Researcher: The target is a dodecin family protein from Actinomycetota.

Target sequence: MTNRTYRVTEIVGTSPDGIDQAVRNGIERAGQTLRHIDWFEITQIRGQAKDGAVEHFQVGMKVGFRLEDE

Starting minibinder: DILLLLDKVAVALLLAAGDGASLTLTKGGPNSFAFSVDKNGPLYIKIEAISDDKVKVYVSKDEDNFEDSEIVKISDLQDYFKEVFKKLEQ

Computed backbone of the complex, before any changes:
């Protein structure tokens, strides 16, 4: 089948422990409700520093998942 | 690995910029990416991966004009960025 259909949704993952962890947190949570997550695309990274440390990261991403034909 | 490099650069930039700074990814690519760091006006930082332990760093106040570059060890990035922000406060 050459005509797969994907739904794309945007999520924001967060973590005080880095961008990698923020992405993993977001994908893990999305995987609880979405099937067939095939790809993600980081669209935004925002971070805040406080008291000489990273307070948190907010990582926006598009998540693509394949819709079932049947 | 590019996600880990991106993480290391983002952390180093935020810690060097300090309280009240915000960081935004402005460009992404297979071997390069750029951040905007905004504390007292945006500063644009572009990173090109060179090797497992080194990157080429561009710093500019103009998003479209990356003329200055230096080769920096990834382990030295935080100290390098601290120096950059220190010069801007003058």
């Amino acid at each position: 089948m050459t005509n797969r259909t994907y739904r794309v949704t945007e999520i924001v993952g967060t973590s005080p422990d880095g961008i990698d962890q923020a992405v993993r947190n977001g994908i893990e949570r999305a995987g609880q409700t979405l099937r067939h997550i095939d790809w993600f695309e980081i669209t935004q990274i925002r971070g805040q520093a406080k008291d000489g440390a990273v307070e948190h990261f907010q990582v926006g991403m598009k998540v693509g998942f394949r819709l079932e034909d049947e | 690995d590019i996600l880990l490099l991106l993480d290391k650069v983002a952390v180093a930039l935020l810690l060097a910029a300090g309280d009240g700074a915000s960081l935004t990814l402005t460009k992404g690519g297979p071997n390069s990416f750029a951040f905007s760091v905004d504390k007292n006006g945006p500063l644009y930082i572009k990173i090109e991966a060179i090797s497992d332990d080194k990157v080429k760093v561009y710093v500019s106040k103009d998003e479209d004009n990356f003329e200055d570059s230096e080769i920096v060890k990834i382990s030295d990035l935080q100290d390098y960025f601290k120096e950059v922000f220190k010069k801007l406060e003058q």

Modeller: All structures and effects on binding here are computed from a model's assessment of the interface, not measured.

Researcher: How does the binder fare with Leu14→Ser, Asp19→His and Leu23→Val?

Modeller: It scores below the start, which remains the incumbent. The mutations lie in helix 1, a loop and strand 1, respectively. Neither design docks reliably, so contacts cannot explain the difference.

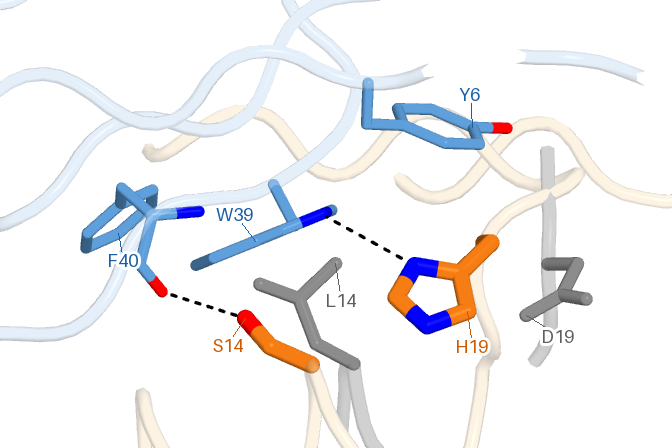
Asp19→His and Leu14→Ser near target Tyr6, Trp39 and Phe40 (blue), with old side chains gray, new ones orange and the old binder overlaid on the new pose. Here and below, any dashes link polar atoms that lie close in one sampled model; only those that persist from model to model count as bonds in the text.

Researcher: What about Leu6→Ile, Leu14→Met and Leu23→Phe?

Modeller: A predicted loss. These swaps keep helix 1 and strand 1 hydrophobic, and the binder's placement stays uncertain.

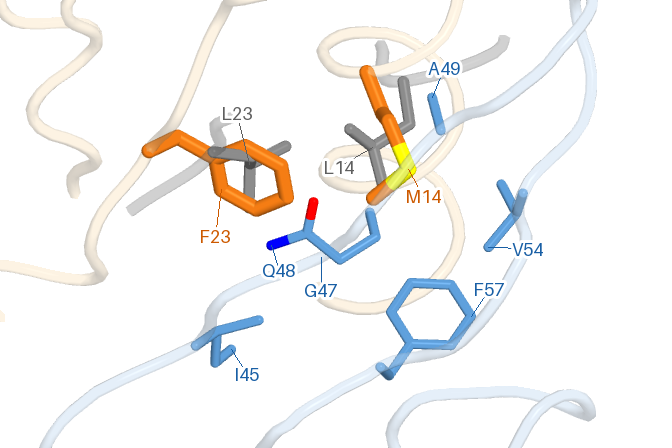
Leu14→Met and Leu23→Phe near target Ile45, Val54 and Phe57.

Researcher: And Leu4→Val, Val11→Phe and Asp19→Leu?

Modeller: The calculation disfavors them. Resizing two helix side chains and removing a loop charge yields no dependable pose.

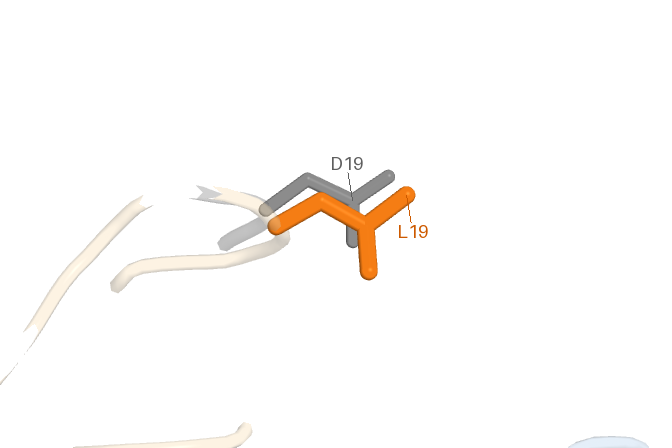
Asp19→Leu, with the old binder overlaid on the new pose and no target residue close enough to draw.

Researcher: Leu3→Ala, Ala21→Gly and Phe35→Tyr?

Modeller: This mutant is expected to be a weaker binder. It trims helix 1 and strand 1 and adds a hydroxyl to strand 2, without settling on the target.

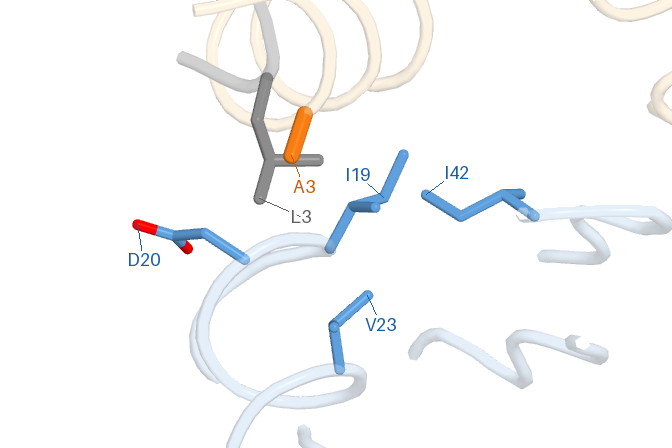
Leu3→Ala near target Ile19, Asp20, Val23 and Ile42.

Researcher: What do Leu6→Phe, Ser22→Asn and Leu23→Ile do?

Modeller: They are expected to reduce affinity. The helix gains a ring and strand 1 an amide, but there are no trustworthy contacts to interpret.

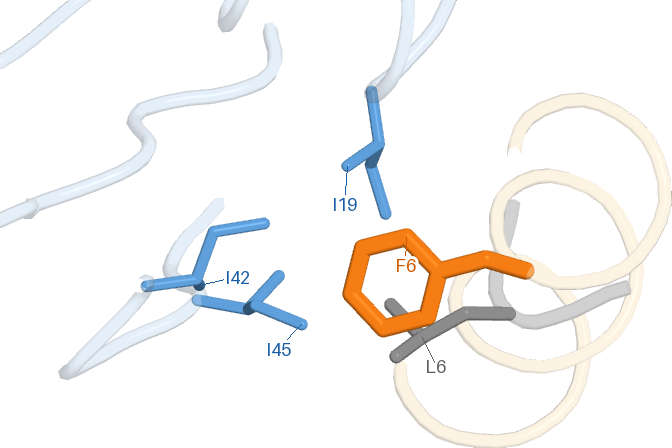
Leu6→Phe near target Ile19, Ile42 and Ile45.

Researcher: Leu14→Phe, Thr24→Asp and Leu25→Thr?

Modeller: These score below the start. With a bulkier helix and a more polar strand 1, the docking remains unresolved.

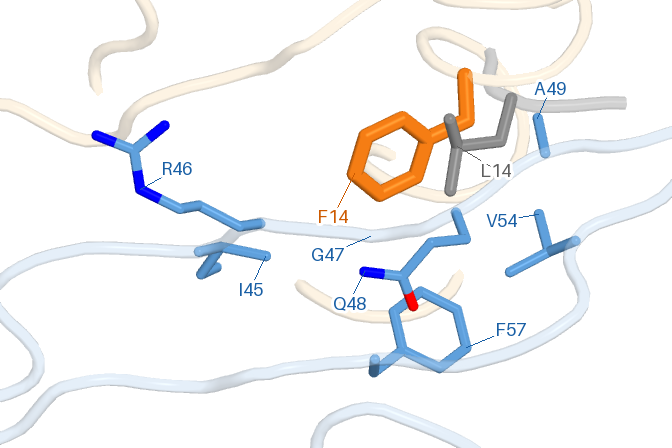
Leu14→Phe near target residues Ile45 to Ala49, Val54 and Phe57.

Researcher: How about Asp7→Gln, Ser22→Asn and Leu25→Met?

Modeller: A predicted gain, and this mutant becomes the incumbent. A defined pose appears, with binder Gln7, in helix 1, hydrogen bonding to the backbone of target Ile19. On strand 1, Asn22 rests against target Arg46, while Met25 contacts target Ile42 and Thr43 and pairs with the latter's backbone. Glutamine can donate a hydrogen bond where aspartate cannot, which may help, though its effect is not isolated.

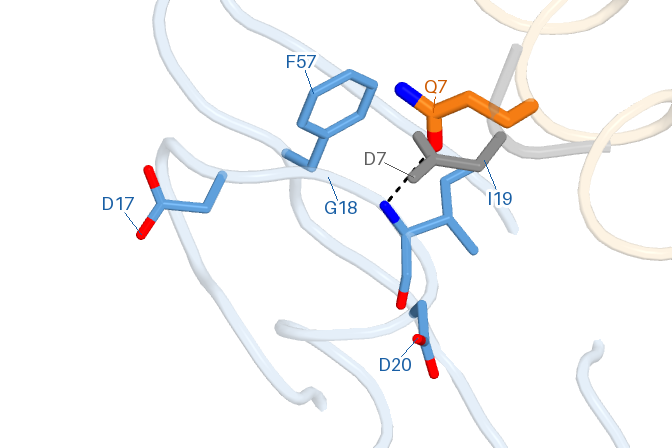
Asp7→Gln near target Ile19, Asp20 and Phe57.

Researcher: On that background, Lys27→Pro, Ile74→Val and Glu89→Asn?

Modeller: The combination is disfavored by the calculation, and the pose becomes uncertain. None of the replaced residues, in strand 1 and helix 2, consistently touches the target, so the cause is unclear.

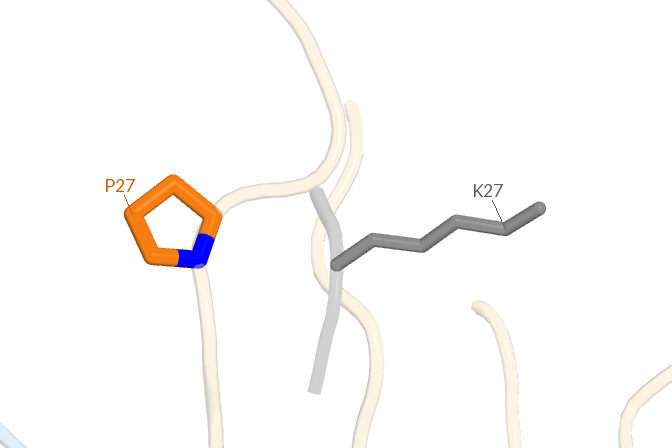
Lys27→Pro, with the mutant overlaid on the earlier pose and no target residue close enough to draw.

Researcher: And Lys27→Pro with Leu5→Phe and Ile50→Leu?

Modeller: That scores above the incumbent and replaces it. Binder Pro27 meets target Thr43, while Phe5 in the helix and Leu50 in a loop make no lasting contact. The pose shifts: binder Ala10 moves from target Ile45 to Phe57, binder Leu14 moves from target Arg46 to Gly47 and Gln48, and binder Val11 leaves target Phe57. Since Pro27 also appears in the preceding loss, the accompanying mutations seem to matter.

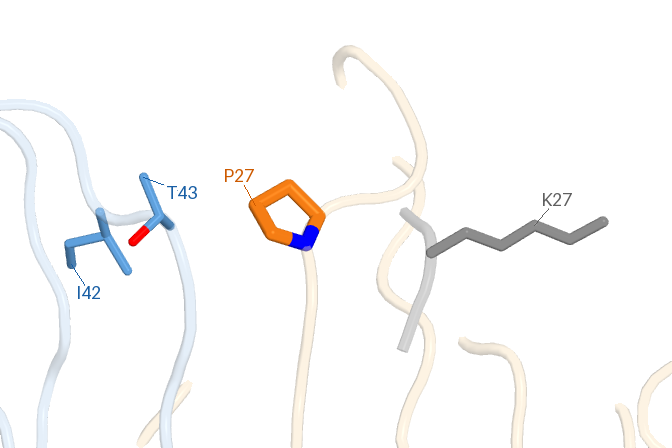
Lys27→Pro near target Ile42 and Thr43, with the old binder overlaid on the new pose.

Researcher: Ala10→Phe, Ala21→Val and Met25→Leu?

Modeller: A large predicted loss, with no reliable pose. In the incumbent, Ala10 faces target Phe57, while Ala21 and Met25 form backbone hydrogen bonds with target Ala49 and Ile45, respectively. A ring at position 10 may crowd the interface, though either strand mutation could also disturb the pairing.

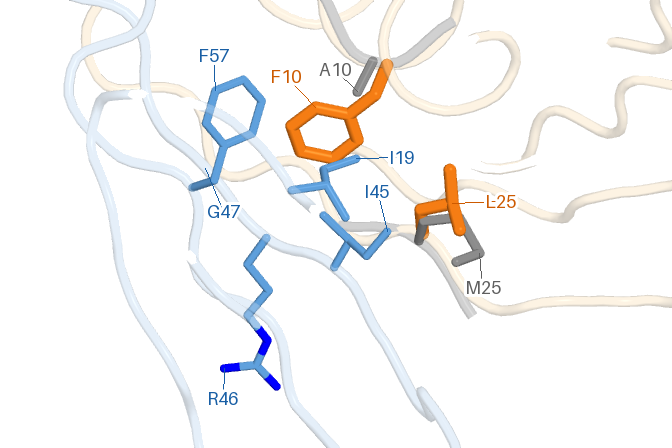
Ala10→Phe and Met25→Leu near target Ile19, Ile45 and Phe57.

Researcher: What comes of Leu6→Tyr, Thr24→Ile and Pro27→Asp?

Modeller: The mutant is expected to be a much weaker binder. The original residues lie against target Ile45, Gln44 and Thr43, respectively, and the model cannot place the mutant with confidence. A larger, more polar side chain beside target Ile45 is one possible cause.

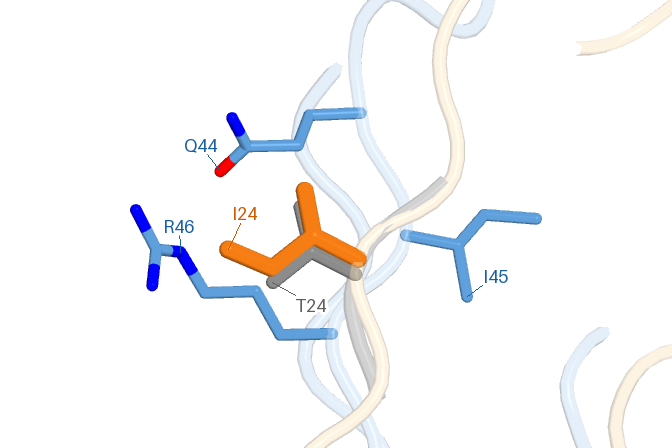
Thr24→Ile near target Gln44, Ile45 and Arg46.

Researcher: Ala21→Gln, Asn22→Gln and Pro27→Gln?

Modeller: They score far below the incumbent, and the docking becomes uncertain. Beforehand, binder Ala21 pairs with target Ala49, Asn22 grazes target Gly47 and Gln48, and Pro27 touches target Thr43. Long, flexible glutamines may support this strand less well.

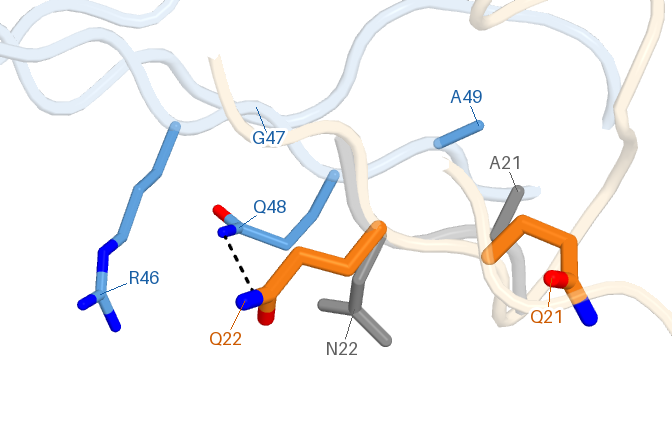
Ala21→Gln and Asn22→Gln near target residues Arg46 to Ala49.

Researcher: What about Asn22→Arg, Phe33→Tyr and Asp64→Asn?

Modeller: The calculation favors them, so all three carry forward. The contacts do not say why: binder Arg22 replaces a glancing contact with a normally repulsive approach to target Arg46, while Tyr33 in strand 2 and Asn64 in a loop have no persistent target partner.

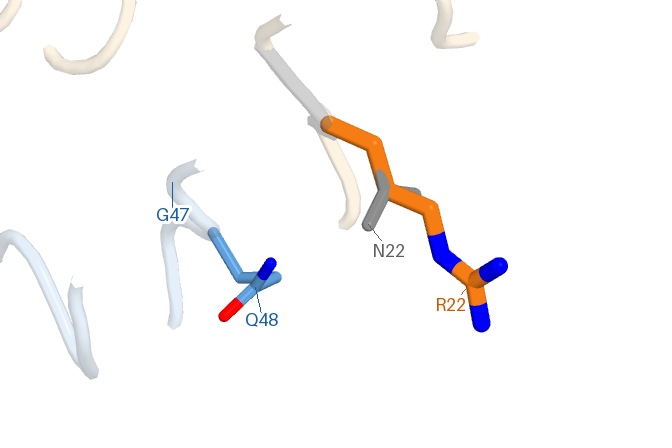
Asn22→Arg near target Gly47 and Gln48.

Researcher: Gln7→Leu, Ala10→Gly and Gly20→Tyr?

Modeller: These are expected to reduce affinity sharply, and no clear pose survives. Leucine cannot make Gln7's side-chain hydrogen bond to target Ile19. Glycine removes the methyl facing target Phe57 and may loosen the helix. Tyrosine may fit poorly where binder Gly20 pairs with target Ala49.

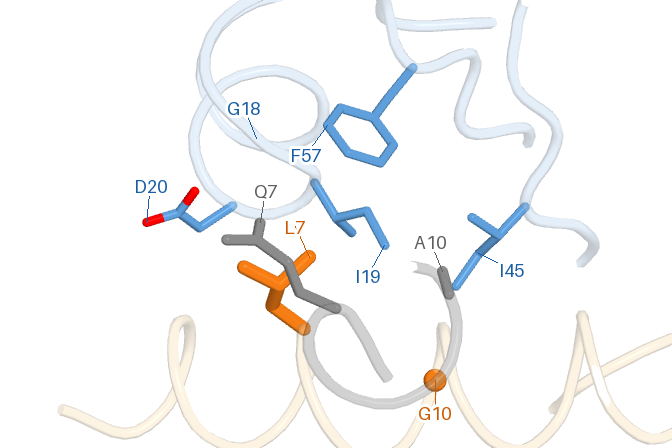
Gln7→Leu and Ala10→Gly near target Ile19, Ile45 and Phe57.

Researcher: Ala10→Ser, Ala21→Glu and Met25→Val?

Modeller: The calculation strongly disfavors this mutant and leaves its placement uncertain. Serine adds polarity where alanine meets target Phe57, glutamate adds charge at the pairing with target Ala49, and valine shortens the side chain lying against target Ile45. Any of these could contribute.

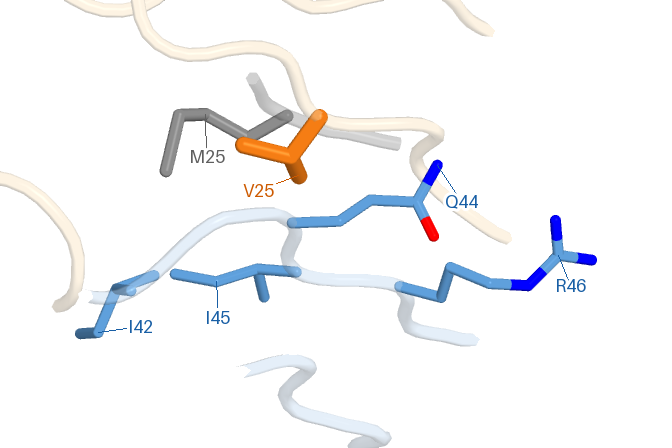
Met25→Val near target Ile42, Gln44 and Ile45, with the mutant overlaid on the earlier pose.

Researcher: And Ala10→Val, Gly28→Ile and Pro30→Ile?

Modeller: They are expected to enhance affinity, giving a new incumbent. Binder Val10 reaches target Ile19 as well as Phe57. Binder Gln7 and Val11 shift their packing to target Phe57 from Ile19 and Val54, respectively, and binder Arg22 meets target Gln48. Valine plausibly fills a space too tight for phenylalanine and underfilled by alanine, glycine or serine. The new strand and loop isoleucines make no stable target contact but could act indirectly.

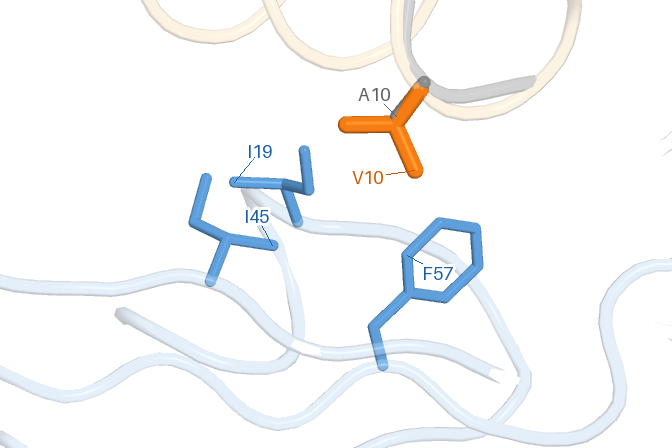
Ala10→Val near target Ile19, Ile45 and Phe57.

Researcher: Leu15→Met, Gly20→His and Leu23→Asn?

Modeller: The predicted loss is large, and the pose is no longer dependable. The incumbent's Leu15 touches target Ala53, while its Gly20 and Leu23 pair with the backbone of target Ala49 and Gly47. Histidine and asparagine retain the backbone groups but may favor a different strand geometry.

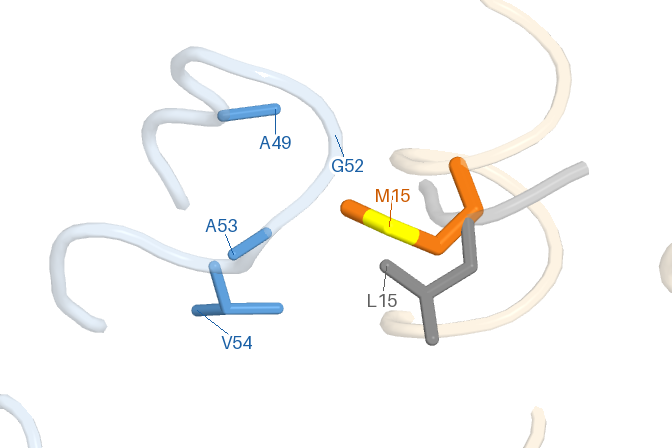
Leu15→Met near target Ala49, Gly52, Ala53 and Val54.

Researcher: How do Leu3→Val, Leu14→Phe and Leu23→Ile fare?

Modeller: They score far below the incumbent. Binder Val3 keeps target Asp20 and adds Ile19, but Phe14 trades target Gln48 and Ala49 for Arg46. Binder Ile23 only brushes the target, losing the backbone bond to Gly47, and binder Gly20 and Ala21 lose theirs to target Ala49. Binder Arg22 also leaves target Gln48. The bulkier ring or the altered branching may pry the strands apart.

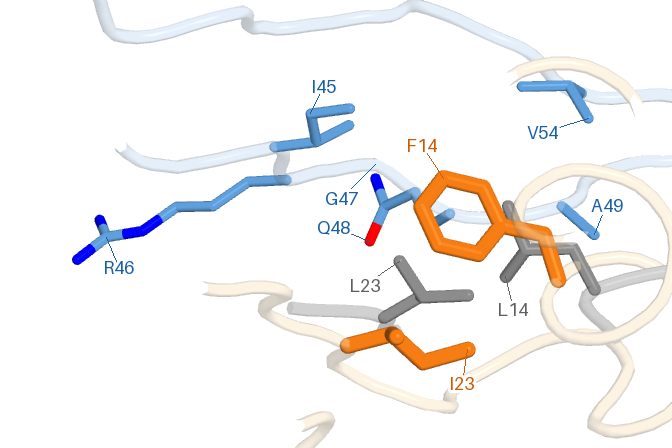
Leu14→Phe and Leu23→Ile near target residues Ile45 to Ala49 and Val54.

Researcher: What about binder Asp1→Ser, Arg22→Asn and Ala49→Arg?

Modeller: A predicted gain, and the mutations are kept. Binder Asn22 skims target Arg46, Gly47 and Gln48 instead of pressing against Gln48, and binder Val11 regains target Val54. Ser1 at the binder's terminus and Arg49 in its third strand make no consistent contact. Removing a positive charge near target Arg46 might help, but Arg22 also arrives in a favored mutant, so its role is unresolved.

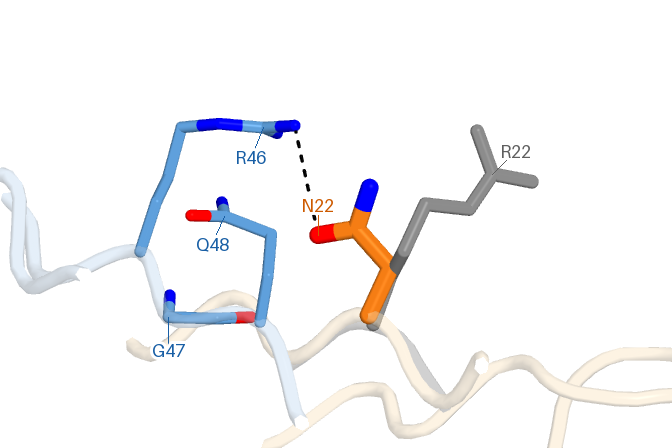
Arg22→Asn near target Arg46, Gly47 and Gln48.

Researcher: Which design is best overall?

Modeller: This latest incumbent, which scores far above the start and has a confidently predicted interface: SILLFLQKVVVALLLAAGDGANLTMTPIGINSYAFSVDKNGPLYIKIERLSDDKVKVYVSKDENNFEDSEIVKISDLQDYFKEVFKKLEQ

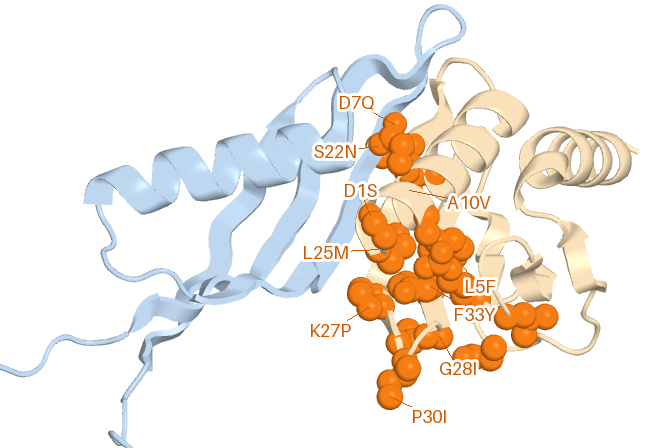
The final complex, with the target pale blue, the binder pale orange and side chains that differ from the start as orange spheres.

Researcher: What does this target want from a binder?

Modeller: The predictions favor a strand paired with the target's own, alongside a largely hydrophobic helix face. Binder Gly20 and Ala21 bond to the backbone of target Ala49, Leu23 to target Gly47, and Met25 to target Ile45. Binder Thr24 and Pro27 extend the contact to target Gln44 and Thr43. Binder Asp19 hydrogen bonds to the backbone of target Asp51 and Gly52, despite the nearby like charge.

On the helix, the favored design offers Gln7's amide to the backbone of target Ile19, and compact valines at 10 and 11 to the patch formed by target Ile19, Val54 and Phe57. Binder leucines 3, 6 and 15 meet target Asp20, Ile45 and Ala53, respectively, while Leu14 covers target Gly47 to Ala49 and Val54.

The predictions argue against larger residues at binder positions 20 and 21, aromatic rings at 6, 10 and 14, glycine or serine at 10, and replacing Leu23. Since the mutations come in groups, each of these preferences is an inference.